Reading a nanobody interface with YjbR, mutation by mutation

The target is YjbR, a protein from Bacillales bacteria, and the sequence used here may be a single domain of it. The site is mostly helical, with leucines and a tyrosine set among glutamates, lysines and other polar residues.

Target sequence: MIHNKTINSIQGNELLSKVREIAIQFPEVTEAVDKFGHTSFRVKDKPFIMMGENEEGASLAIKTLKTTQQLLLEQPERFFKTRYIGQHGWTSLFTNQDLNWEEIEGYIKEAFLQTAPKKLSNEVLEAFQR

Starting nanobody sequence: EVQLVESGGRLVRTGGSLRLSCAASGFIGYILIMGWFRQAPGKEREVVAAIHIFAGRTWHADFVKGRFTISRDNAKNTVYLQMNSLKPEDTAVYYCAAVMYPRGGDPNFKIYWGQGTQVTVSS

Here is the predicted structure of the unmutated complex.
Amino acid sequence: MIHNKTINSIQGNELLSKVREIAIQFPEVTEAVDKFGHTSFRVKDKPFIMMGENEEGASLAIKTLKTTQQLLLEQPERFFKTRYIGQHGWTSLFTNQDLNWEEIEGYIKEAFLQTAPKKLSNEVLEAFQR
Amino acid sequence: EVQLVESGGRLVRTGGSLRLSCAASGFIGYILIMGWFRQAPGKEREVVAAIHIFAGRTWHADFVKGRFTISRDNAKNTVYLQMNSLKPEDTAVYYCAAVMYPRGGDPNFKIYWGQGTQVTVSS
């Protein structure tokens, strides 16, 4: 393996810790690292968050709806279309700036709900309605 | 049946203010995005402002920045458009729209539109 995307910097691990803290609030979420070092958060083995690190820094991609992606891309200084998979709604954040974690939590909730089986999505939504 | 009901449109003078509201009802899914569009006679419908419900993130078109503000009342599934420093160019029918994450068997989001409310700004 010539390239490895493993998160190993102090800043990268801090980002990962924040994302993990949010993602584990949802049912049946697992964290996996692939053979290239990409970290993903998954529900029923489908990813809704992808993370990694390279020479340019740590990366964070969230599986958004295309309508959400369109709004986010109106701020190109904060968001960009994820390379290779962005046509499917994956949206990346620039992480070399202060991040609004309440906002990011909202996008993660969207990503989980569109990825999880309807039974799990409904359980999450009903819990918030009570 | 999903219904979006706009209210608050009326005649106001240049420099005046107006608050539009849009209440969503009759839906089974969850609202992800609510927004305001407008259409002046002979022109294409254009987006004015939007809010992402889960993230609380708002977006405003450049031509209304500093003058219009979108906000929400989650308890009522209601979105507002506060319109300040109104100009004759703001004269249009204003439409509420919602992008909904469906509950049940439909895997696709849907876009719903209100009937519109007329805003007229006089010289």

All structures and binding effects here are computed rather than measured, and they may be mistaken. Residues are numbered sequentially along each chain, without an antibody scheme. Every mutation is made in the nanobody, on the best design so far, called the incumbent.

Would Arg57 to Glu help or hurt the predicted interaction?

Result: It hurts badly. In CDR2, Arg57 forms a salt bridge with target Glu103 and a hydrogen bond with target Gln75. The mutant has no reliable pose, plausibly because two negative charges would now face each other.

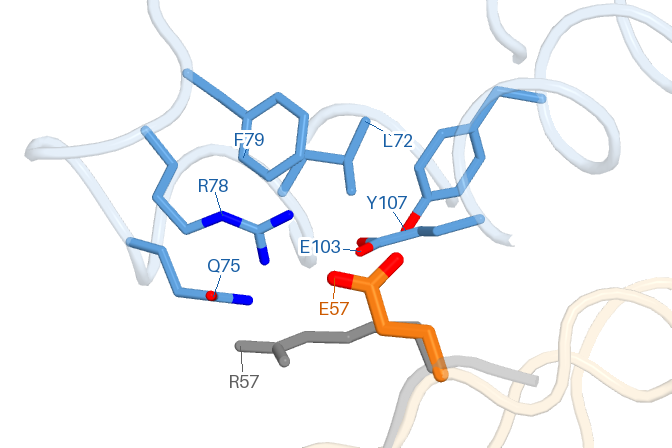
Arg57 to Glu, overlaid on the earlier pose, with the old side chain gray, the new one orange, and target residues including Gln75, Arg78 and Glu103 blue. In every panel, a dashed line is a polar contact in that particular model; some don't hold up in repeat predictions, and the text doesn't count them.

Suppose Gly104 to Asp were present. Would the nanobody be a poorer binder?

Result: No, it is predicted to be a better one, and it becomes the incumbent. Both residues only graze target Lys118, but their CDR3 neighbor Tyr101 moves from target Gln114 to Lys118, Ser121 and Leu125. Aspartate may help by favoring a different loop shape.

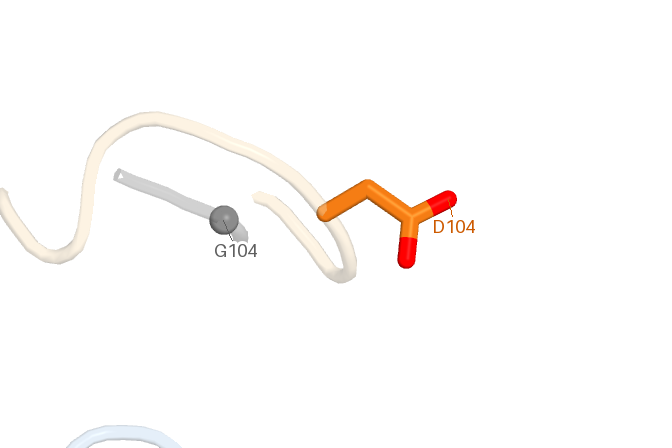
Gly104 to Asp, with no target residue near enough to draw.

Would the Tyr30 to Met mutant bind better or worse than the incumbent?

Result: Worse, by prediction. Tyr30 in CDR1 rests against target Leu125 and Gln129. Methionine keeps both and adds target Phe128, so the contacts alone do not explain the decline.

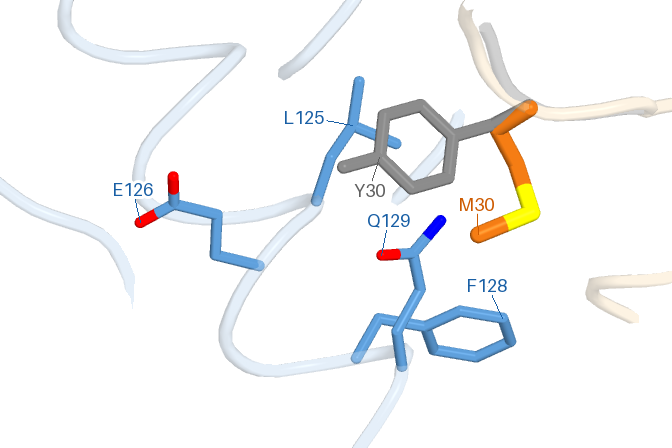
Tyr30 to Met beside target Leu125, Phe128 and Gln129.

Is Gly105 to Val predicted to improve on the incumbent?

Result: No, it is a large step backward. Gly105 in CDR3 only brushes target Lys118, yet the mutant cannot be placed with confidence. The loop may need a backbone shape that glycine allows and branched valine resists.

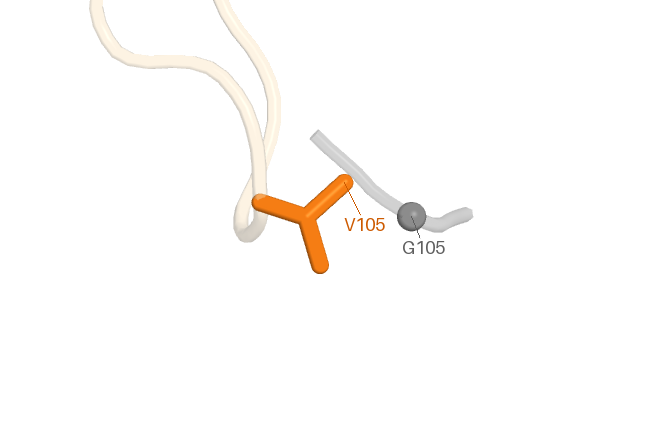
Gly105 to Val on the earlier pose, with no target residue in drawing range.

Which way does Tyr101 to Trp move binding?

Result: Predicted binding falls steeply. Tyr101 lies against target Ser121 and Leu125 as well as Lys118, whereas tryptophan yields no dependable complex. The space may suit tyrosine's particular shape.

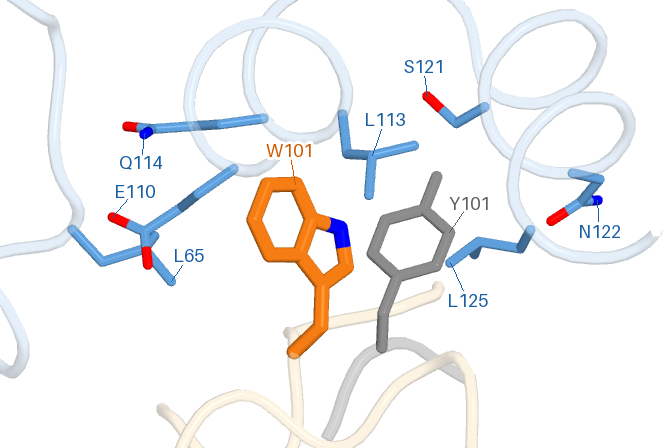
Tyr101 to Trp among target residues including Leu113, Ser121 and Leu125.

Put plainly, does Ala55 to Trp help or harm binding?

Result: It greatly harms predicted binding. Ala55 in CDR2 tucks against target Glu103 and Tyr107. No convincing pose emerges with tryptophan, probably because its double ring cannot fit where a methyl group sits.

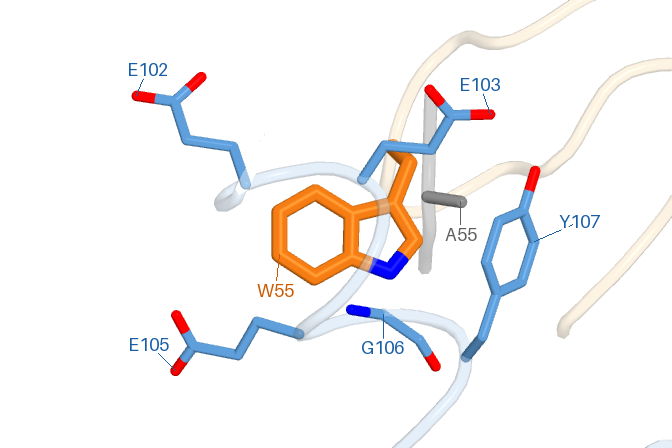
Ala55 to Trp on the earlier pose, near target Glu103, Gly106 and Tyr107.

Would Phe109 to Tyr help or hurt the interaction?

Result: It hurts in the model. Phe109 in CDR3 contacts target Leu65, Leu113 and Gln114. Tyrosine keeps Leu65 but trades the others for target Thr67, suggesting that a hydroxyl sits poorly among these leucines.

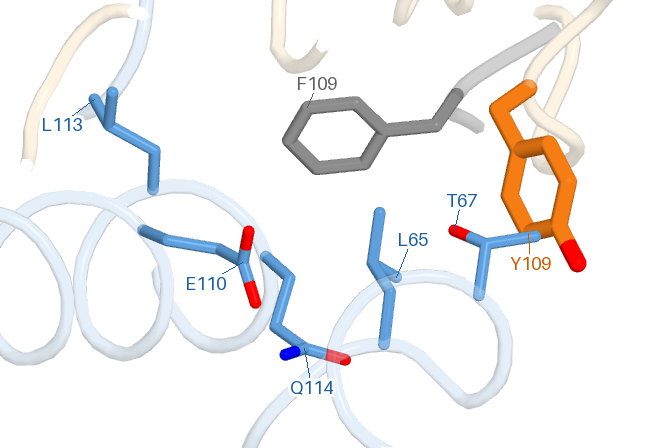
Phe109 to Tyr with target Leu65, Thr67, Leu113 and Gln114.

Suppose the nanobody carried Phe54 to Ile. Would it bind less well?

Result: Yes, it is predicted to bind far less well. Phe54 in CDR2 spans target Gly106, Lys109, Glu110 and Leu113 along a helix. Isoleucine reaches only Gly106 and Lys109, so being hydrophobic seems insufficient without the ring's breadth.

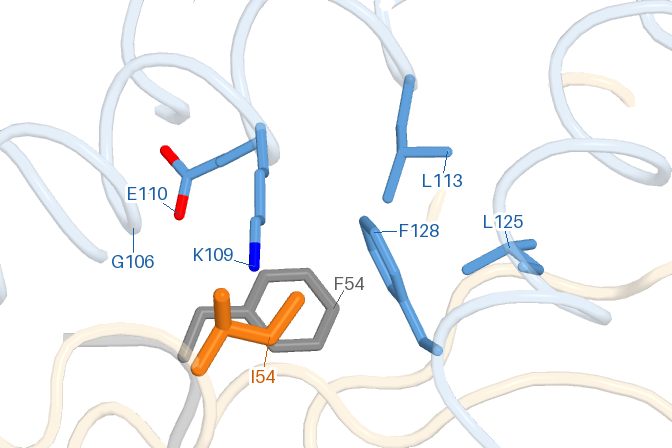
Phe54 to Ile with target Gly106, Lys109, Glu110 and Leu113.

Would Leu32 to Trp bind better or worse than the incumbent?

Result: Much worse, as modelled. Leu32 in CDR1 nestles against target Leu65 and Glu110. The mutant finds no trustworthy placement, and crowding by the larger side chain is a likely cause.

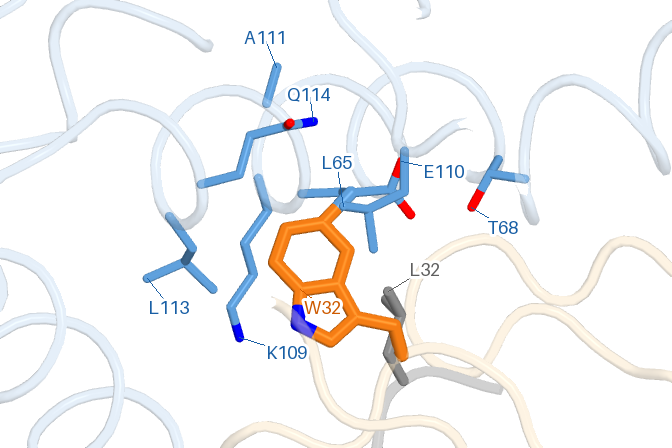
Leu32 to Trp near target Leu65, Thr68 and Glu110.

Is Phe54 to Ser a predicted improvement?

Result: No, it is a major setback. Small, polar serine can cover little of the helix face from target Gly106 to Leu113, and the pose becomes uncertain. Together with isoleucine, this argues for a broad ring here.

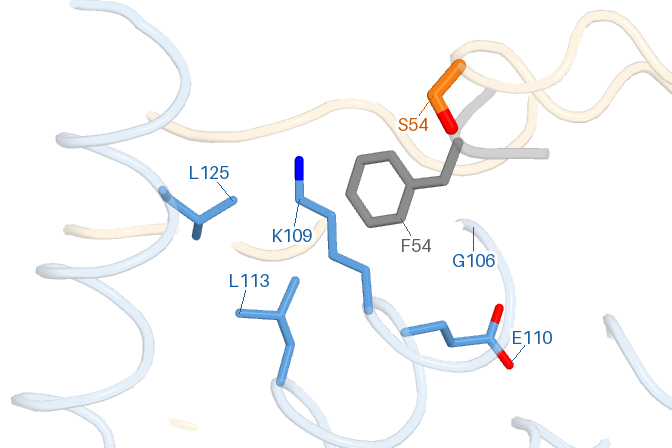
Phe54 to Ser on the earlier pose, facing target Gly106, Lys109, Glu110 and Leu113.

In which direction does binding go with Arg103 to Thr?

Result: Sharply downward, in the prediction. Arg103 in CDR3 merely skims target Lys118, Asn122, Glu126 and Gln129, yet threonine leaves no reliable pose. Such light contacts do not account for so large an effect.

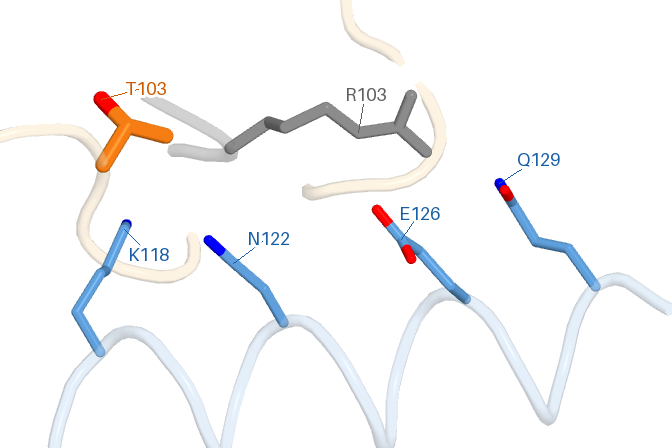
Arg103 to Thr on the earlier pose, with target Lys118, Asn122, Glu126 and Gln129.

Does Tyr30 to Phe help or harm binding?

Result: It harms computed binding. The ring still meets target Leu125 but loses Gln129, and the pose shifts. Methionine also lacks tyrosine's hydroxyl, so that group may matter, although no hydrogen bond is modelled for it.

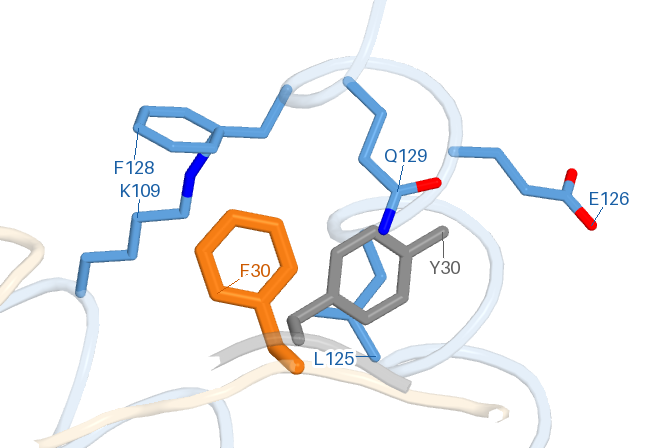
Tyr30 to Phe beside target Leu125, Phe128 and Gln129.

Would Arg103 to Asp help or hurt the interaction?

Result: It is predicted to hurt severely. Arginine's glancing contacts give way to a complex with no settled arrangement. Both threonine and aspartate remove a positive charge near target Glu126, so longer-range attraction may be what is lost.

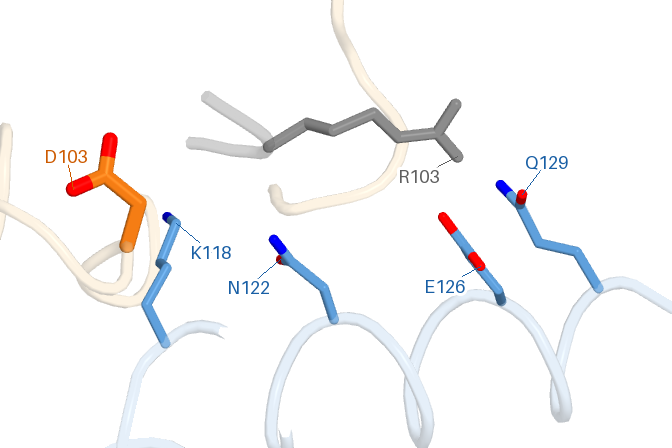
Arg103 to Asp on the earlier pose, with target Lys118, Asn122, Glu126 and Gln129.

Suppose Ile111 to Glu were present. Would the nanobody be a poorer binder?

Result: No, a better one by prediction, and this mutant becomes the incumbent, keeping Asp104. Ile111 in CDR3 hardly reaches target Thr67, whereas glutamate forms a hydrogen bond with it. The nanobody's Ile33 also regains contact with that threonine, and its Gly105 backbone gains a hydrogen bond to target Lys118. A polar partner for the threonine may help seat the whole loop.

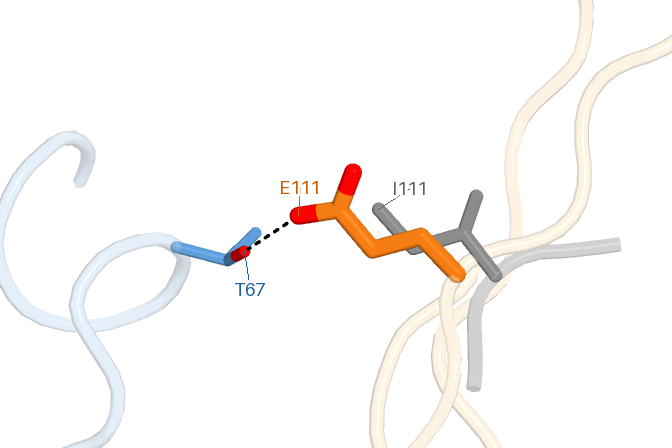
Ile111 to Glu next to target Thr67.

With Glu111 in place, would Ala55 to Trp bind better or worse than the incumbent?

Result: Far worse, according to the model. Tryptophan leaves alanine's partners, target Glu103 and Tyr107, for Gly106 and Lys109. The nanobody's Leu32, Ile33 and His52 lose contacts too, as though the bulk pries that part of the interface apart.

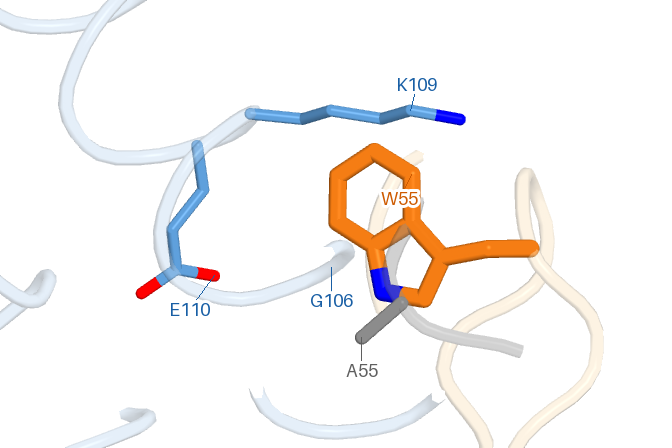
Ala55 to Trp, with the old binder overlaid on the new pose, near target Gly106, Lys109 and Glu110.

Is Phe109 to Tyr predicted to improve on this incumbent?

Result: No, it is a long step backward. Tyrosine gives up target Leu65 and Leu113 for Thr67, while the nanobody's Tyr101 leaves target Ser121 and Leu125. In both backgrounds, this spot appears to prefer a nonpolar ring.

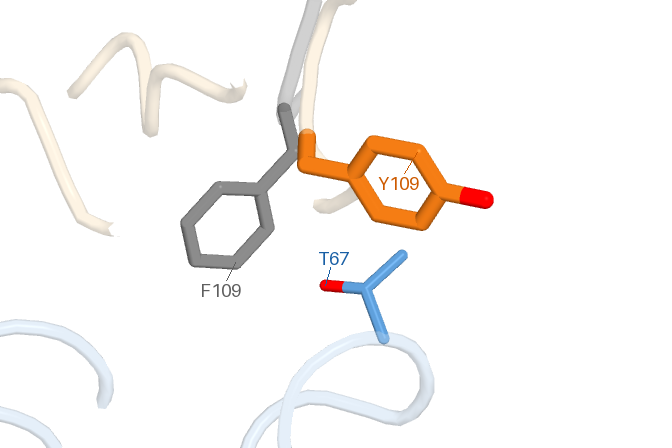
Phe109 to Tyr, with the old binder overlaid on the new pose, beside target Thr67.

Which way does binding move with Tyr101 to Leu?

Result: Predicted binding drops a long way. Leucine contacts target Glu110, Leu113 and Gln114 instead of Ser121 and Leu125. The pose shifts, and the hydrogen bond from Gly105 to target Lys118 disappears. With tryptophan also faring badly, tyrosine's size and shape seem important for positioning CDR3.

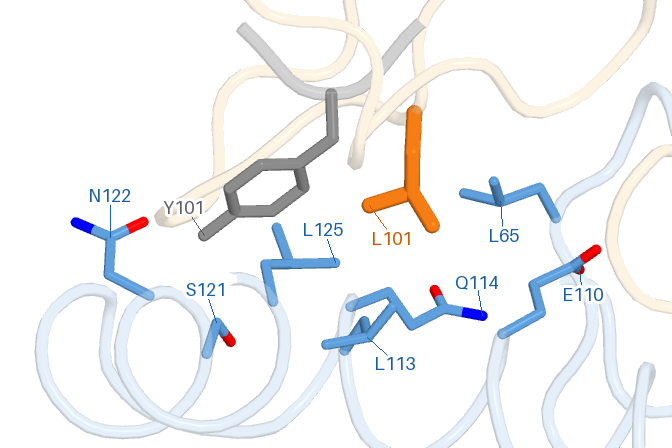
Tyr101 to Leu among target Glu110, Leu113, Gln114, Ser121 and Leu125.

The best design of the series carries Gly104 to Asp and Ile111 to Glu. It ranks far above the start in predicted binding, and its interface is modelled with confidence.

Final sequence: EVQLVESGGRLVRTGGSLRLSCAASGFIGYILIMGWFRQAPGKEREVVAAIHIFAGRTWHADFVKGRFTISRDNAKNTVYLQMNSLKPEDTAVYYCAAVMYPRDGDPNFKEYWGQGTQVTVSS

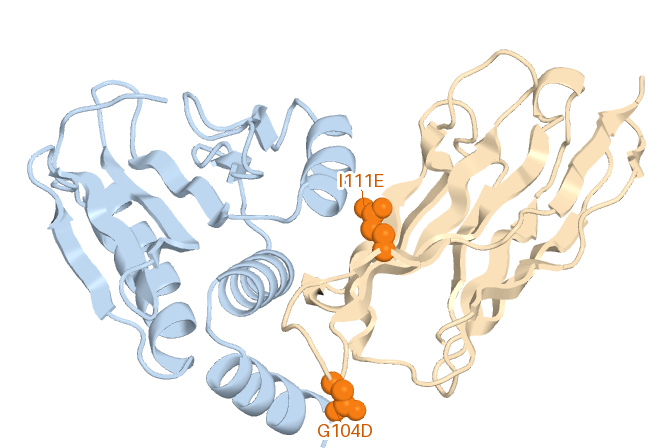
The final complex, with the target pale blue, the nanobody pale orange, and its Asp104 and Glu111 side chains as orange spheres.

Against YjbR, the predictions favor closely fitted rings. These are the nanobody's Phe54 across the target helix from Gly106 to Leu113, Phe109 on target Leu65 and Leu113, and Tyr30 and Tyr101 around target Leu125. They also favor keeping Ala55 small and Leu32 moderate in size.

The favored polar residues are Arg57 opposite target Glu103 and Glu111 opposite target Thr67. His52 hydrogen-bonds to target Glu110, though no mutant tests it. Within CDR3, the predictions prefer Arg103, Asp104 and Gly105, despite little side-chain contact. They argue against tryptophan at nanobody positions 32, 55 and 101, nonaromatic replacements for the rings, a hydroxyl added at 109 or removed at 30, and negative charge at 57 or 103.